Designing an antibody Fv against a Serinicoccus DNA-binding protein

The site on this DNA-binding protein from Serinicoccus posed a problem of mixed chemistry. Its largely helical surface set leucine, isoleucine, methionine and tyrosine among charged and polar side chains, so a binder had to cover greasy patches without burying polar groups unpaired. All structures and binding effects described here were computed, and none was measured.

Target sequence: MAGPRFLTLTDVADTLNVSLSQVKALVRSGDLPGVKLGGRGVWRVEAAELEAYIQRMYTRTRESLHLGDGP

Starting Fv: VH: EVQLQQSGPGLVKPSQTLSLTCAISGDSITSHFAVWNWIRQSPSRGLEWLGRTLYQRKWYNDYAVSVKSRITINPDTSKNQFSLQLNSVTPEDTAVYYCARARINILAPIVSLALDVWGQGTMVTVSS VL: QAVVTQPASVSGSPGQSITISCTGTSSDIGENYYVSWYQQHPGKAPKLIIYEDSKRPSGISYRFSGSKSGNTASLTISGLQAEDEANYYCSSSYRKISFGGGTKVTVL

Predicted starting complex, target first:
């Protein structure tokens, strides 16, 4: 089931098990692409971008642990 | 609050299979970047890491060389649990067995596998 | 498998600082491998007190500090208290987890 297309930074922090301030840093650096919505500059992360980020971190994890290739 | 609750028999006969279960509450066994471990402790060997399982779109297992031929760690997503099976036990397998979680810090420059949550421990004696 | 070595025991008086060393080879302890420290009181499970060489989990006293230089990691307990009497284990967390033999801390 598809969830919302755009996630709050709190949703991202919960998913990645990191602090909200760490998510803000990832968005500022561009490591996790975000978008500003509205005139207040409220940050959101597209679900597809979070999924791509998770996949990159999975690959890094398997390489560091010398595990076999996964999808 | 994440808690790990262990269960299983405390007495196992030599040559049989040691079987323990670790139930997880407050976290999901498929949580991103969680790693689920078994460790044992005896007076003669101290703390000894036995192996781990983790879910990254599929299950991956990694076992200590010393037990690799005898160990199986099985996740059970429907029960939010993971188990330890150690075959062909001898009295040298007598120990307190712990399950433990590591959370991978994806923001660290290298992978971090600190064991941040531990089960209560299960004393297993291998004796006739 | 990493081989990490700790002293068998360290003692100190209340209020003093003590340091426990954890030494390995460059392939076991170095800038590329994190060290964790665990405290274990008799009859209890180990408790994580230091991770990533020097970080404290939430709820761990500032009296506990960790550092790493070359192939040696150190755990320092400042303001030593009776409740600090326990066994302390370091671990190297590269791929497979290895534990030191443990250090018994005695408060005199």
């Amino acid at each position: 089931m598809a969830g919302p297309r755009f996630l709050t930074l709190t949703d991202v922090a919960d998913t990645l098990n990191v602090s909200l301030s760490q998510v803000k840093a990832l968005v500022r650096s561009g490591d996790l692409p975000g978008v500003k919505l509205g005139g207040r500059g409220v940050w959101r992360v597209e679900a597809a971008e979070l999924e791509a980020y998770i996949q990159r971190m999975y690959t890094r994890t398997r390489e560091s642990l010398h595990l076999g290739d996964g999808p | 609050e994440v808690q790990l609750q262990q269960s299983g028999p405390g007495l196992v006969k030599p040559s049989q299979t040691l079987s323990l279960t670790c139930a997880i509450s407050g976290d999901s066994i498929t949580s991103h970047f969680a790693v689920w471990n078994w460790i044992r402790q005896s007076p003669s060997r101290g703390l000894e890491w036995l192996g781990r399982t983790l879910y990254q779109r599929k299950w991956y297992n990694d076992y200590a060389v010393s037990v690799k031929s005898r160990i199986t760690i099985n996740p059970d997503t429907s029960k939010n649990q993971f188990s330890l099976q150690l075959n062909s036990v001898t009295p040298e397998d007598t120990a307190v067995y712990y399950c433990a979680r590591a959370r991978i810090n994806i923001l660290a420059p290298i992978v971090s596998l600190a064991l941040d949550v531990w089960g209560q421990g299960t004393m297993v004696t291998v004796s006739s | 498998q990493a081989v990490v070595t700790q002293p068998a025991s360290v003692s100190g008086s209340p209020g003093q600082s003590i340091t426990i060393s954890c030494t390995g080879t460059s392939s076991d302890i170095g800038e590329n491998y994190y060290v964790s420290w665990y405290q274990q009181h008799p009859g209890k499970a180990p408790k994580l007190i230091i991770y990533e060489d020097s970080k404290r989990p939430s709820g761990i006293s500032y009296r506990f500090s960790g550092s790493k230089s070359g192939n040696t990691a150190s755990l320092t307990i400042s303001g030593l208290q009776a409740e600090d009497e326990a066994n302390y284990y370091c671990s190297s967390s590269y791929r497979k987890i290895s534990f030191g033999g443990g250090t018994k801390v005695t408060v005199l």

Residues are numbered sequentially along each chain, without an antibody numbering scheme. A script made each variant from the best design so far, called the incumbent.

The first variant carried heavy Ile104→His in CDR-H3, where the isoleucine had rested against target Thr61. The replacement was predicted to be harmful. Histidine only grazed target Met57 and Thr61, and heavy Ile106 lost its packing on target Leu16 and Met57, although heavy Arg103 gained hydrogen bonds to the target backbone. The polar ring may have unsettled the loop's hydrophobic fit.

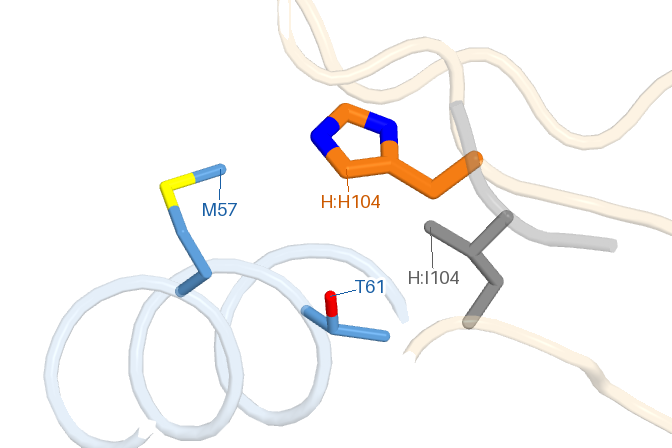
Heavy Ile104→His is shown with the old side chain in gray, the new one in orange, and target Met57 and Thr61 in blue. The close-ups each come from a single predicted structure, whose polar contacts are dashed; a bond that most other predictions lack is treated as absent in the text.

Heavy Leu113→Tyr altered a CDR-H3 residue that lay against target Leu65. It was predicted to be harmless but brought no gain, and the incumbent stayed. Tyrosine found no lasting partner, while heavy His32 picked up target Thr15, suggesting that the leucine's contact was dispensable or offset.

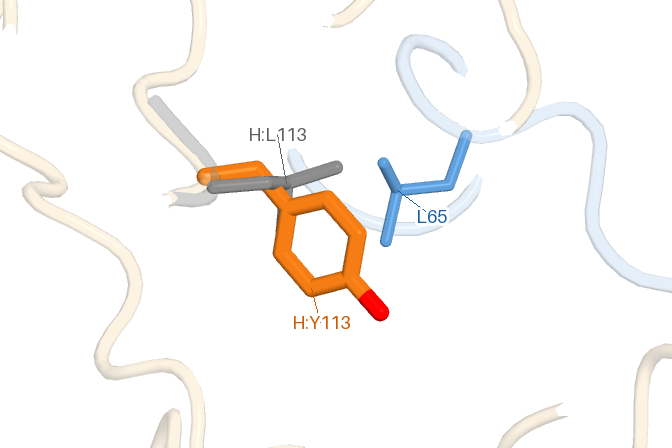
Heavy Leu113→Tyr is shown with target Leu65.

Heavy Gln56→Lys came together with light Tyr94→Gly. The CDR-H2 glutamine had touched target Tyr58 and Thr61 and hydrogen-bonded to Arg62, whereas the CDR-L3 tyrosine had no consistent target contact. The pair was predicted to be very harmful, and the Fv could not be placed reliably. Lysine may have repelled target Arg62, or glycine may have loosened the light-chain loop.

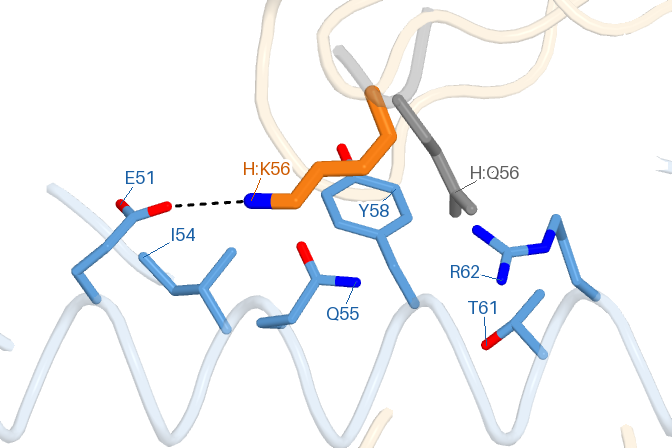
Heavy Gln56→Lys is shown with target residues including Tyr58, Thr61 and Arg62.

Heavy Tyr60→Phe removed the hydroxyl from a CDR-H2 ring lying against target Arg62 and Leu67. Predicted to be harmless, with no real change, it was not kept. Phenylalanine made the same contacts, so the hydroxyl probably contributed little.

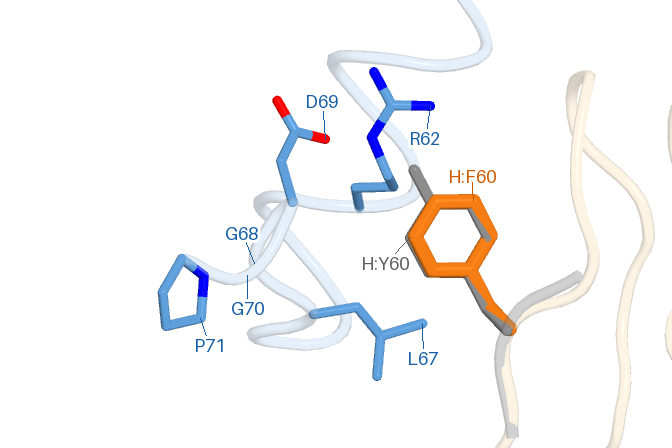
Heavy Tyr60→Phe appears with target Arg62 and Leu67 through Pro71.

In CDR-H3, heavy Ile110→Tyr enlarged a residue that only brushed target Arg60. The prediction was of a harmless, neutral replacement, and isoleucine stayed. Tyrosine made equally faint contact, as might be expected at the edge of an interface.

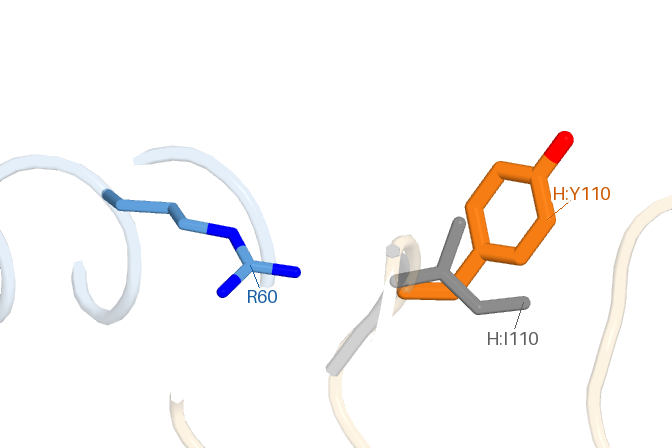
Heavy Ile110→Tyr is shown with target Arg60.

Heavy Phe33→Tyr added a hydroxyl to the CDR-H1 ring nestled among target Ile54, Met57 and Tyr58. This was predicted to be severely harmful. No trustworthy arrangement of the complex emerged, but the largely nonpolar patch may have offered the hydroxyl neither room nor a partner.

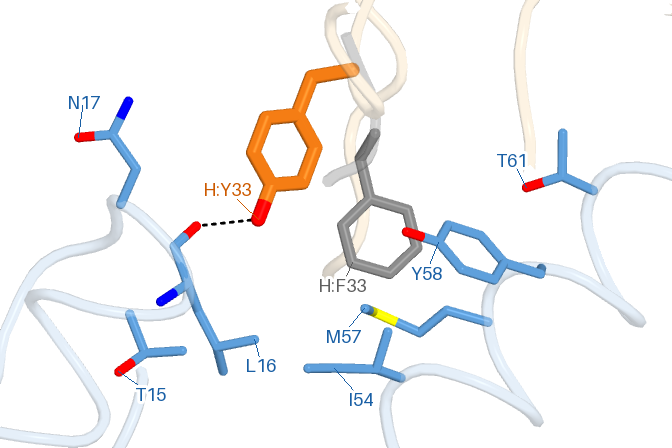
Heavy Phe33→Tyr appears with target residues including Leu16, Ile54, Met57 and Tyr58.

The next variant combined heavy Gln56→Asp with heavy Arg103→Ser. The glutamine had engaged target Tyr58, Thr61 and Arg62, and the CDR-H3 arginine had hydrogen-bonded to target Asn17. Together they were predicted to be harmful, and the binding geometry was uncertain. Although aspartate could in principle attract target Arg62, either shortened side chain may have fallen short of its partners.

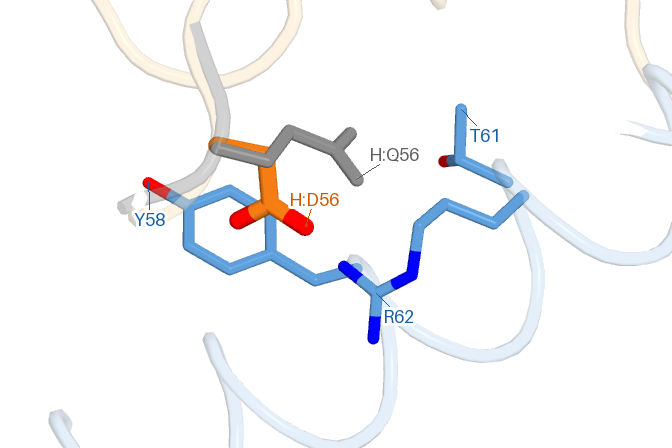
Heavy Gln56→Asp is laid onto the earlier design's pose, with target Tyr58, Thr61 and Arg62.

Heavy Arg57→Tyr exchanged a CDR-H2 residue that had touched and hydrogen-bonded to target Gln55. The replacement was predicted to be helpful, and this variant became the incumbent. Tyrosine hydrogen-bonded to target Glu51 and leaned on Tyr58, though heavy Gln56 lost its packing on target Thr61. A neutral ring with a polar tip plausibly suited a spot where an aromatic surface adjoined a carboxylate.

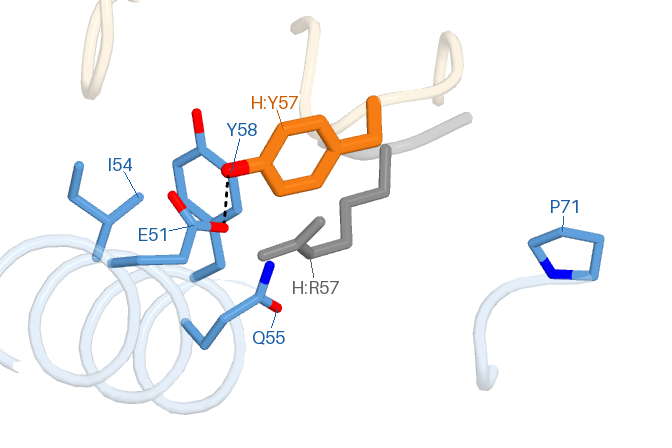
Heavy Arg57→Tyr is shown with target residues including Glu51, Gln55 and Tyr58.

Heavy Phe33→Leu was paired with heavy Ile110→Val. In the incumbent, the phenylalanine contacted target Leu16, Ile54, Met57 and Tyr58, while the isoleucine skimmed target Arg60. The combination was predicted to be very harmful and yielded no dependable model of the complex. Leucine's inability to cover the patch like a broad ring seemed the likelier cause, though neither replacement was tried alone.

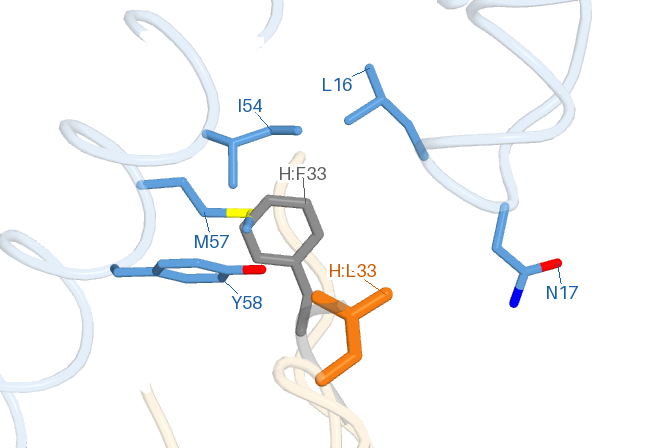
Heavy Phe33→Leu appears with target Leu16, Asn17, Ile54, Met57 and Tyr58.

Another variant joined heavy Tyr57→Arg to heavy Leu107→Met. The tyrosine had engaged target Glu51 and Tyr58, and the CDR-H3 leucine had lain on target Gln22 and Leu26. The predicted effect was harmful. Methionine kept the leucine's partners, whereas arginine returned to target Gln55 and sat near the like charge of target Arg62. Given the earlier result at heavy position 57, the reversion probably explained the loss.

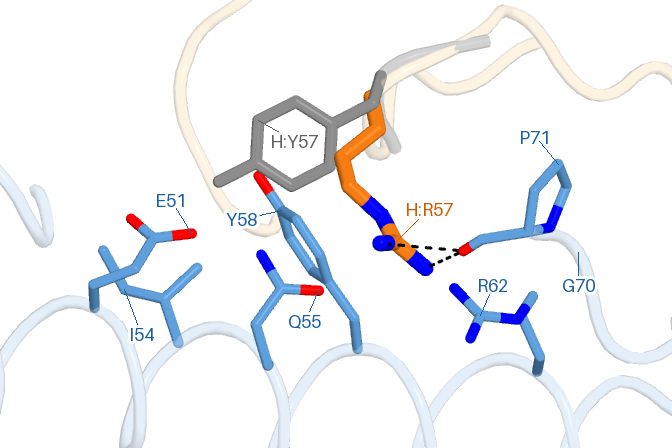
Heavy Tyr57→Arg is shown with target residues including Glu51, Gln55, Tyr58 and Arg62.

Heavy Leu54→Tyr and heavy Tyr60→Leu both changed CDR-H2, where the leucine had touched target Leu67 and the tyrosine had covered target Arg62, Leu67 and Gly70. This variant was predicted to be strongly harmful. Heavy Tyr54 settled on target Leu65, heavy Leu60 scarcely reached target Arg62, and light Arg95 lost its packing on target His66. The bulkier residue at heavy position 54 may have displaced this stretch of the target.

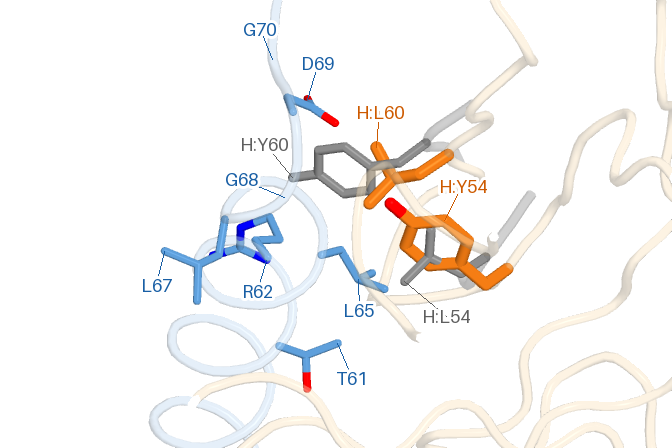
Heavy Leu54→Tyr and Tyr60→Leu appear with target residues including Arg62, Leu65 and Leu67.

Heavy Val35→Ile was then combined with heavy Tyr60→Leu. The CDR-H1 valine had made no regular target contact, while the tyrosine had covered target Arg62, Leu67 and Gly70. Predicted to be helpful, both replacements passed into the incumbent. Heavy Ile35 lightly touched target Leu65, and heavy Leu60 now sat against target Arg62 and Leu67. Heavy Ser31 gained a hydrogen bond to target Asn17, and heavy Tyr57 added packing on target Glu51. Leucine could evidently fit at heavy position 60, which cast suspicion on heavy Tyr54 in the preceding variant, but neither replacement here could be credited alone.

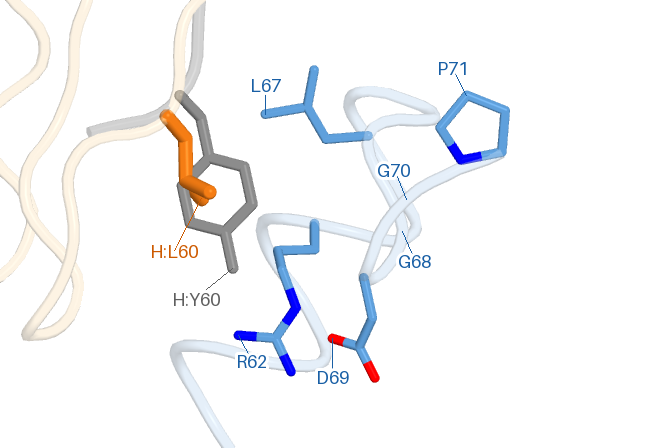
Heavy Tyr60→Leu is shown with target Arg62 and Leu67 through Pro71.

Heavy Leu60→Pro replaced the leucine resting on target Arg62 and Leu67. It was predicted to be harmful. Proline kept only a glancing contact with target Arg62, and the Fv shifted, gaining contacts with target Tyr58 while CDR-H1 lost others with target Thr15, Leu16 and Asn17. Proline's constrained backbone and short reach probably altered how CDR-H2 sat.

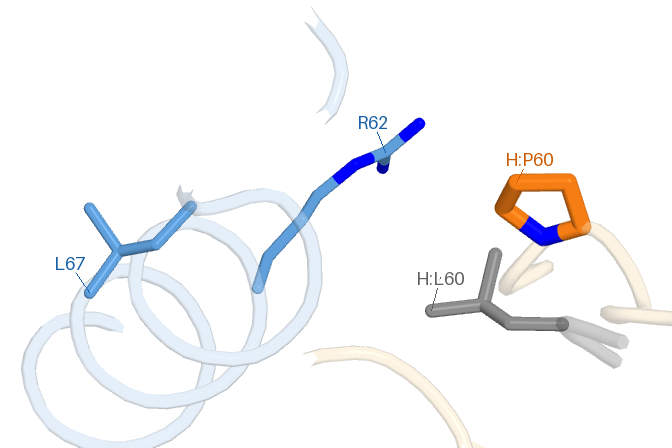
Heavy Leu60→Pro appears with target Arg62 and Leu67.

Heavy Tyr57→Leu put an aliphatic side chain where the ring had met target Glu51 and Tyr58. The result was predicted to be very harmful. Leucine touched target Gln55 instead, and hydrogen bonds from heavy Ser31 to target Asn17 and from heavy Gln56 to the target Tyr58 backbone disappeared. Hydrophobicity alone apparently could not stand in for tyrosine's ring and hydroxyl.

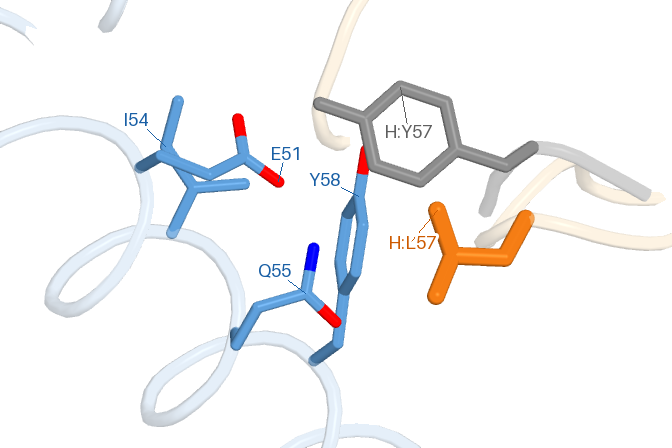
Heavy Tyr57→Leu is shown with target Glu51, Ile54, Gln55 and Tyr58.

In CDR-H1, heavy Ser31→Tyr accompanied heavy Ile35→Pro. The serine had hydrogen-bonded to target Asn17, and the isoleucine had just reached target Leu65. A severely harmful effect was predicted, with no credible placement of the Fv. Tyrosine might have crowded the target loop, or proline might have distorted the heavy-chain backbone.

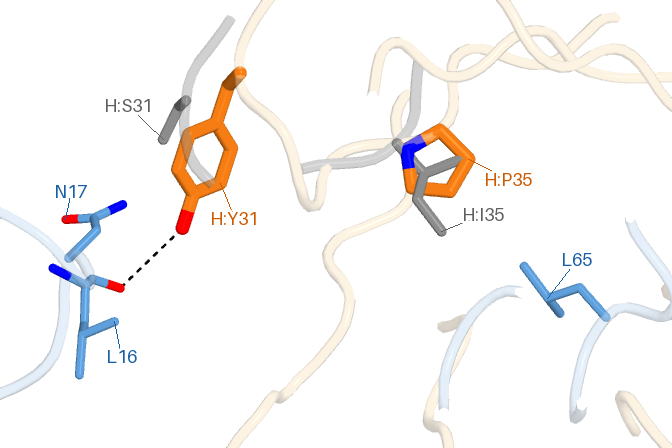
Heavy Ser31→Tyr and Ile35→Pro appear with target Leu16, Asn17 and Leu65.

Heavy Gln56→Tyr was made alongside light Arg95→Tyr. The glutamine had hydrogen-bonded to target Arg62 and the Tyr58 backbone, and the CDR-L3 arginine to target His66. The pair was predicted to be highly harmful. Heavy Tyr56 lay on target Gln55 and Tyr58 without those bonds, light Tyr95 had no stable partner, and contacts around target Tyr58 were rearranged at the expense of heavy His32 and Tyr57. Lost polar pairing on either chain could have been responsible.

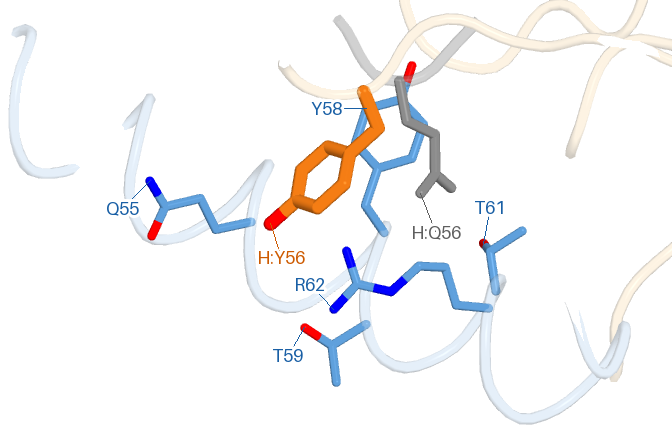
Heavy Gln56→Tyr is shown with target residues including Gln55, Tyr58 and Arg62.

Heavy Ser31→Asn and heavy Arg52→Ile changed the serine bonded to target Asn17 and a CDR-H2 arginine lying against target Leu65. They were predicted to be very harmful. Asparagine hardly met target Asn17, and isoleucine only brushed target Leu67. Heavy His32 and Phe33 came away from target Ile54, although heavy Gln56 gained contact with target Thr61. Either replacement may have unseated CDR-H1.

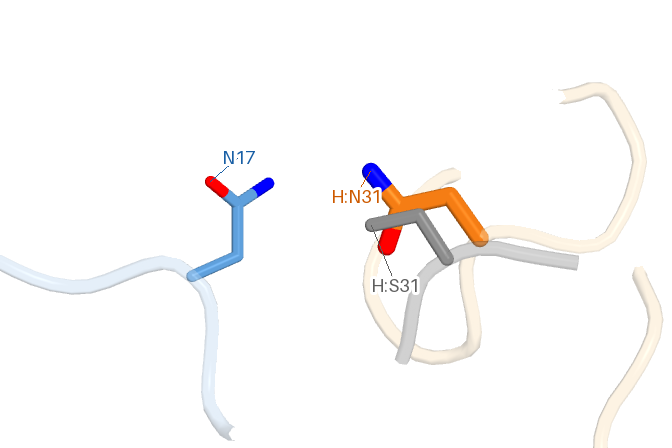
Heavy Ser31→Asn is shown with target Asn17.

The best design overall carried heavy Val35→Ile, Arg57→Tyr and Tyr60→Leu. It was predicted to bind far better than the starting Fv, with moderate confidence in the modelled interface.

Final Fv: VH: EVQLQQSGPGLVKPSQTLSLTCAISGDSITSHFAIWNWIRQSPSRGLEWLGRTLYQYKWLNDYAVSVKSRITINPDTSKNQFSLQLNSVTPEDTAVYYCARARINILAPIVSLALDVWGQGTMVTVSS VL: QAVVTQPASVSGSPGQSITISCTGTSSDIGENYYVSWYQQHPGKAPKLIIYEDSKRPSGISYRFSGSKSGNTASLTISGLQAEDEANYYCSSSYRKISFGGGTKVTVL

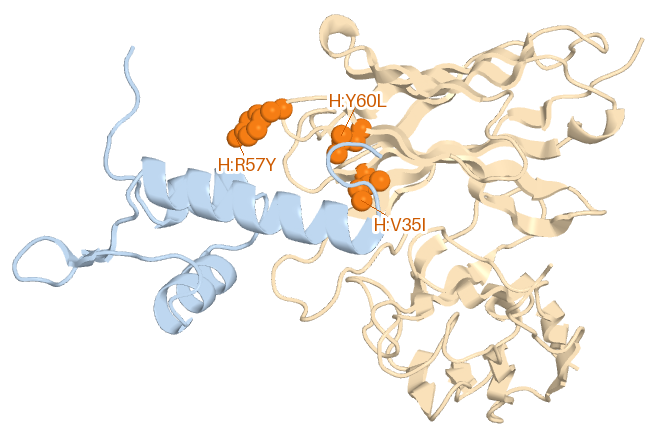
The whole final complex shows the target in pale blue, the binder in pale orange, and the side chains that differ from the start as orange spheres.

The predictions favored a hydrophobic center bordered by well-placed hydrogen bonds. At heavy position 33 they preferred phenylalanine, lying on target Leu16, Ile54, Met57 and Tyr58, with heavy Ile106 and Leu107 extending the nonpolar cover. At heavy position 57 they preferred tyrosine, which reached both target Glu51 and Tyr58, over arginine or leucine. Heavy position 60 suited an aromatic ring or leucine against target Arg62 and Leu67, with leucine favored when paired with heavy Ile35.

The polar border comprised heavy Ser31 with target Asn17, heavy His32 with target Tyr58, heavy Gln56 with target Tyr58 and Arg62, and light Arg95 with target His66, though none was replaced alone. Heavy positions 110 and 113 tolerated tyrosine without benefit. The predictions argued against a hydroxyl on heavy Phe33, histidine at heavy position 104 and proline at heavy position 60. Less directly, paired replacements also warned against extra bulk at heavy positions 31 and 54, and against charge or a ring at heavy position 56.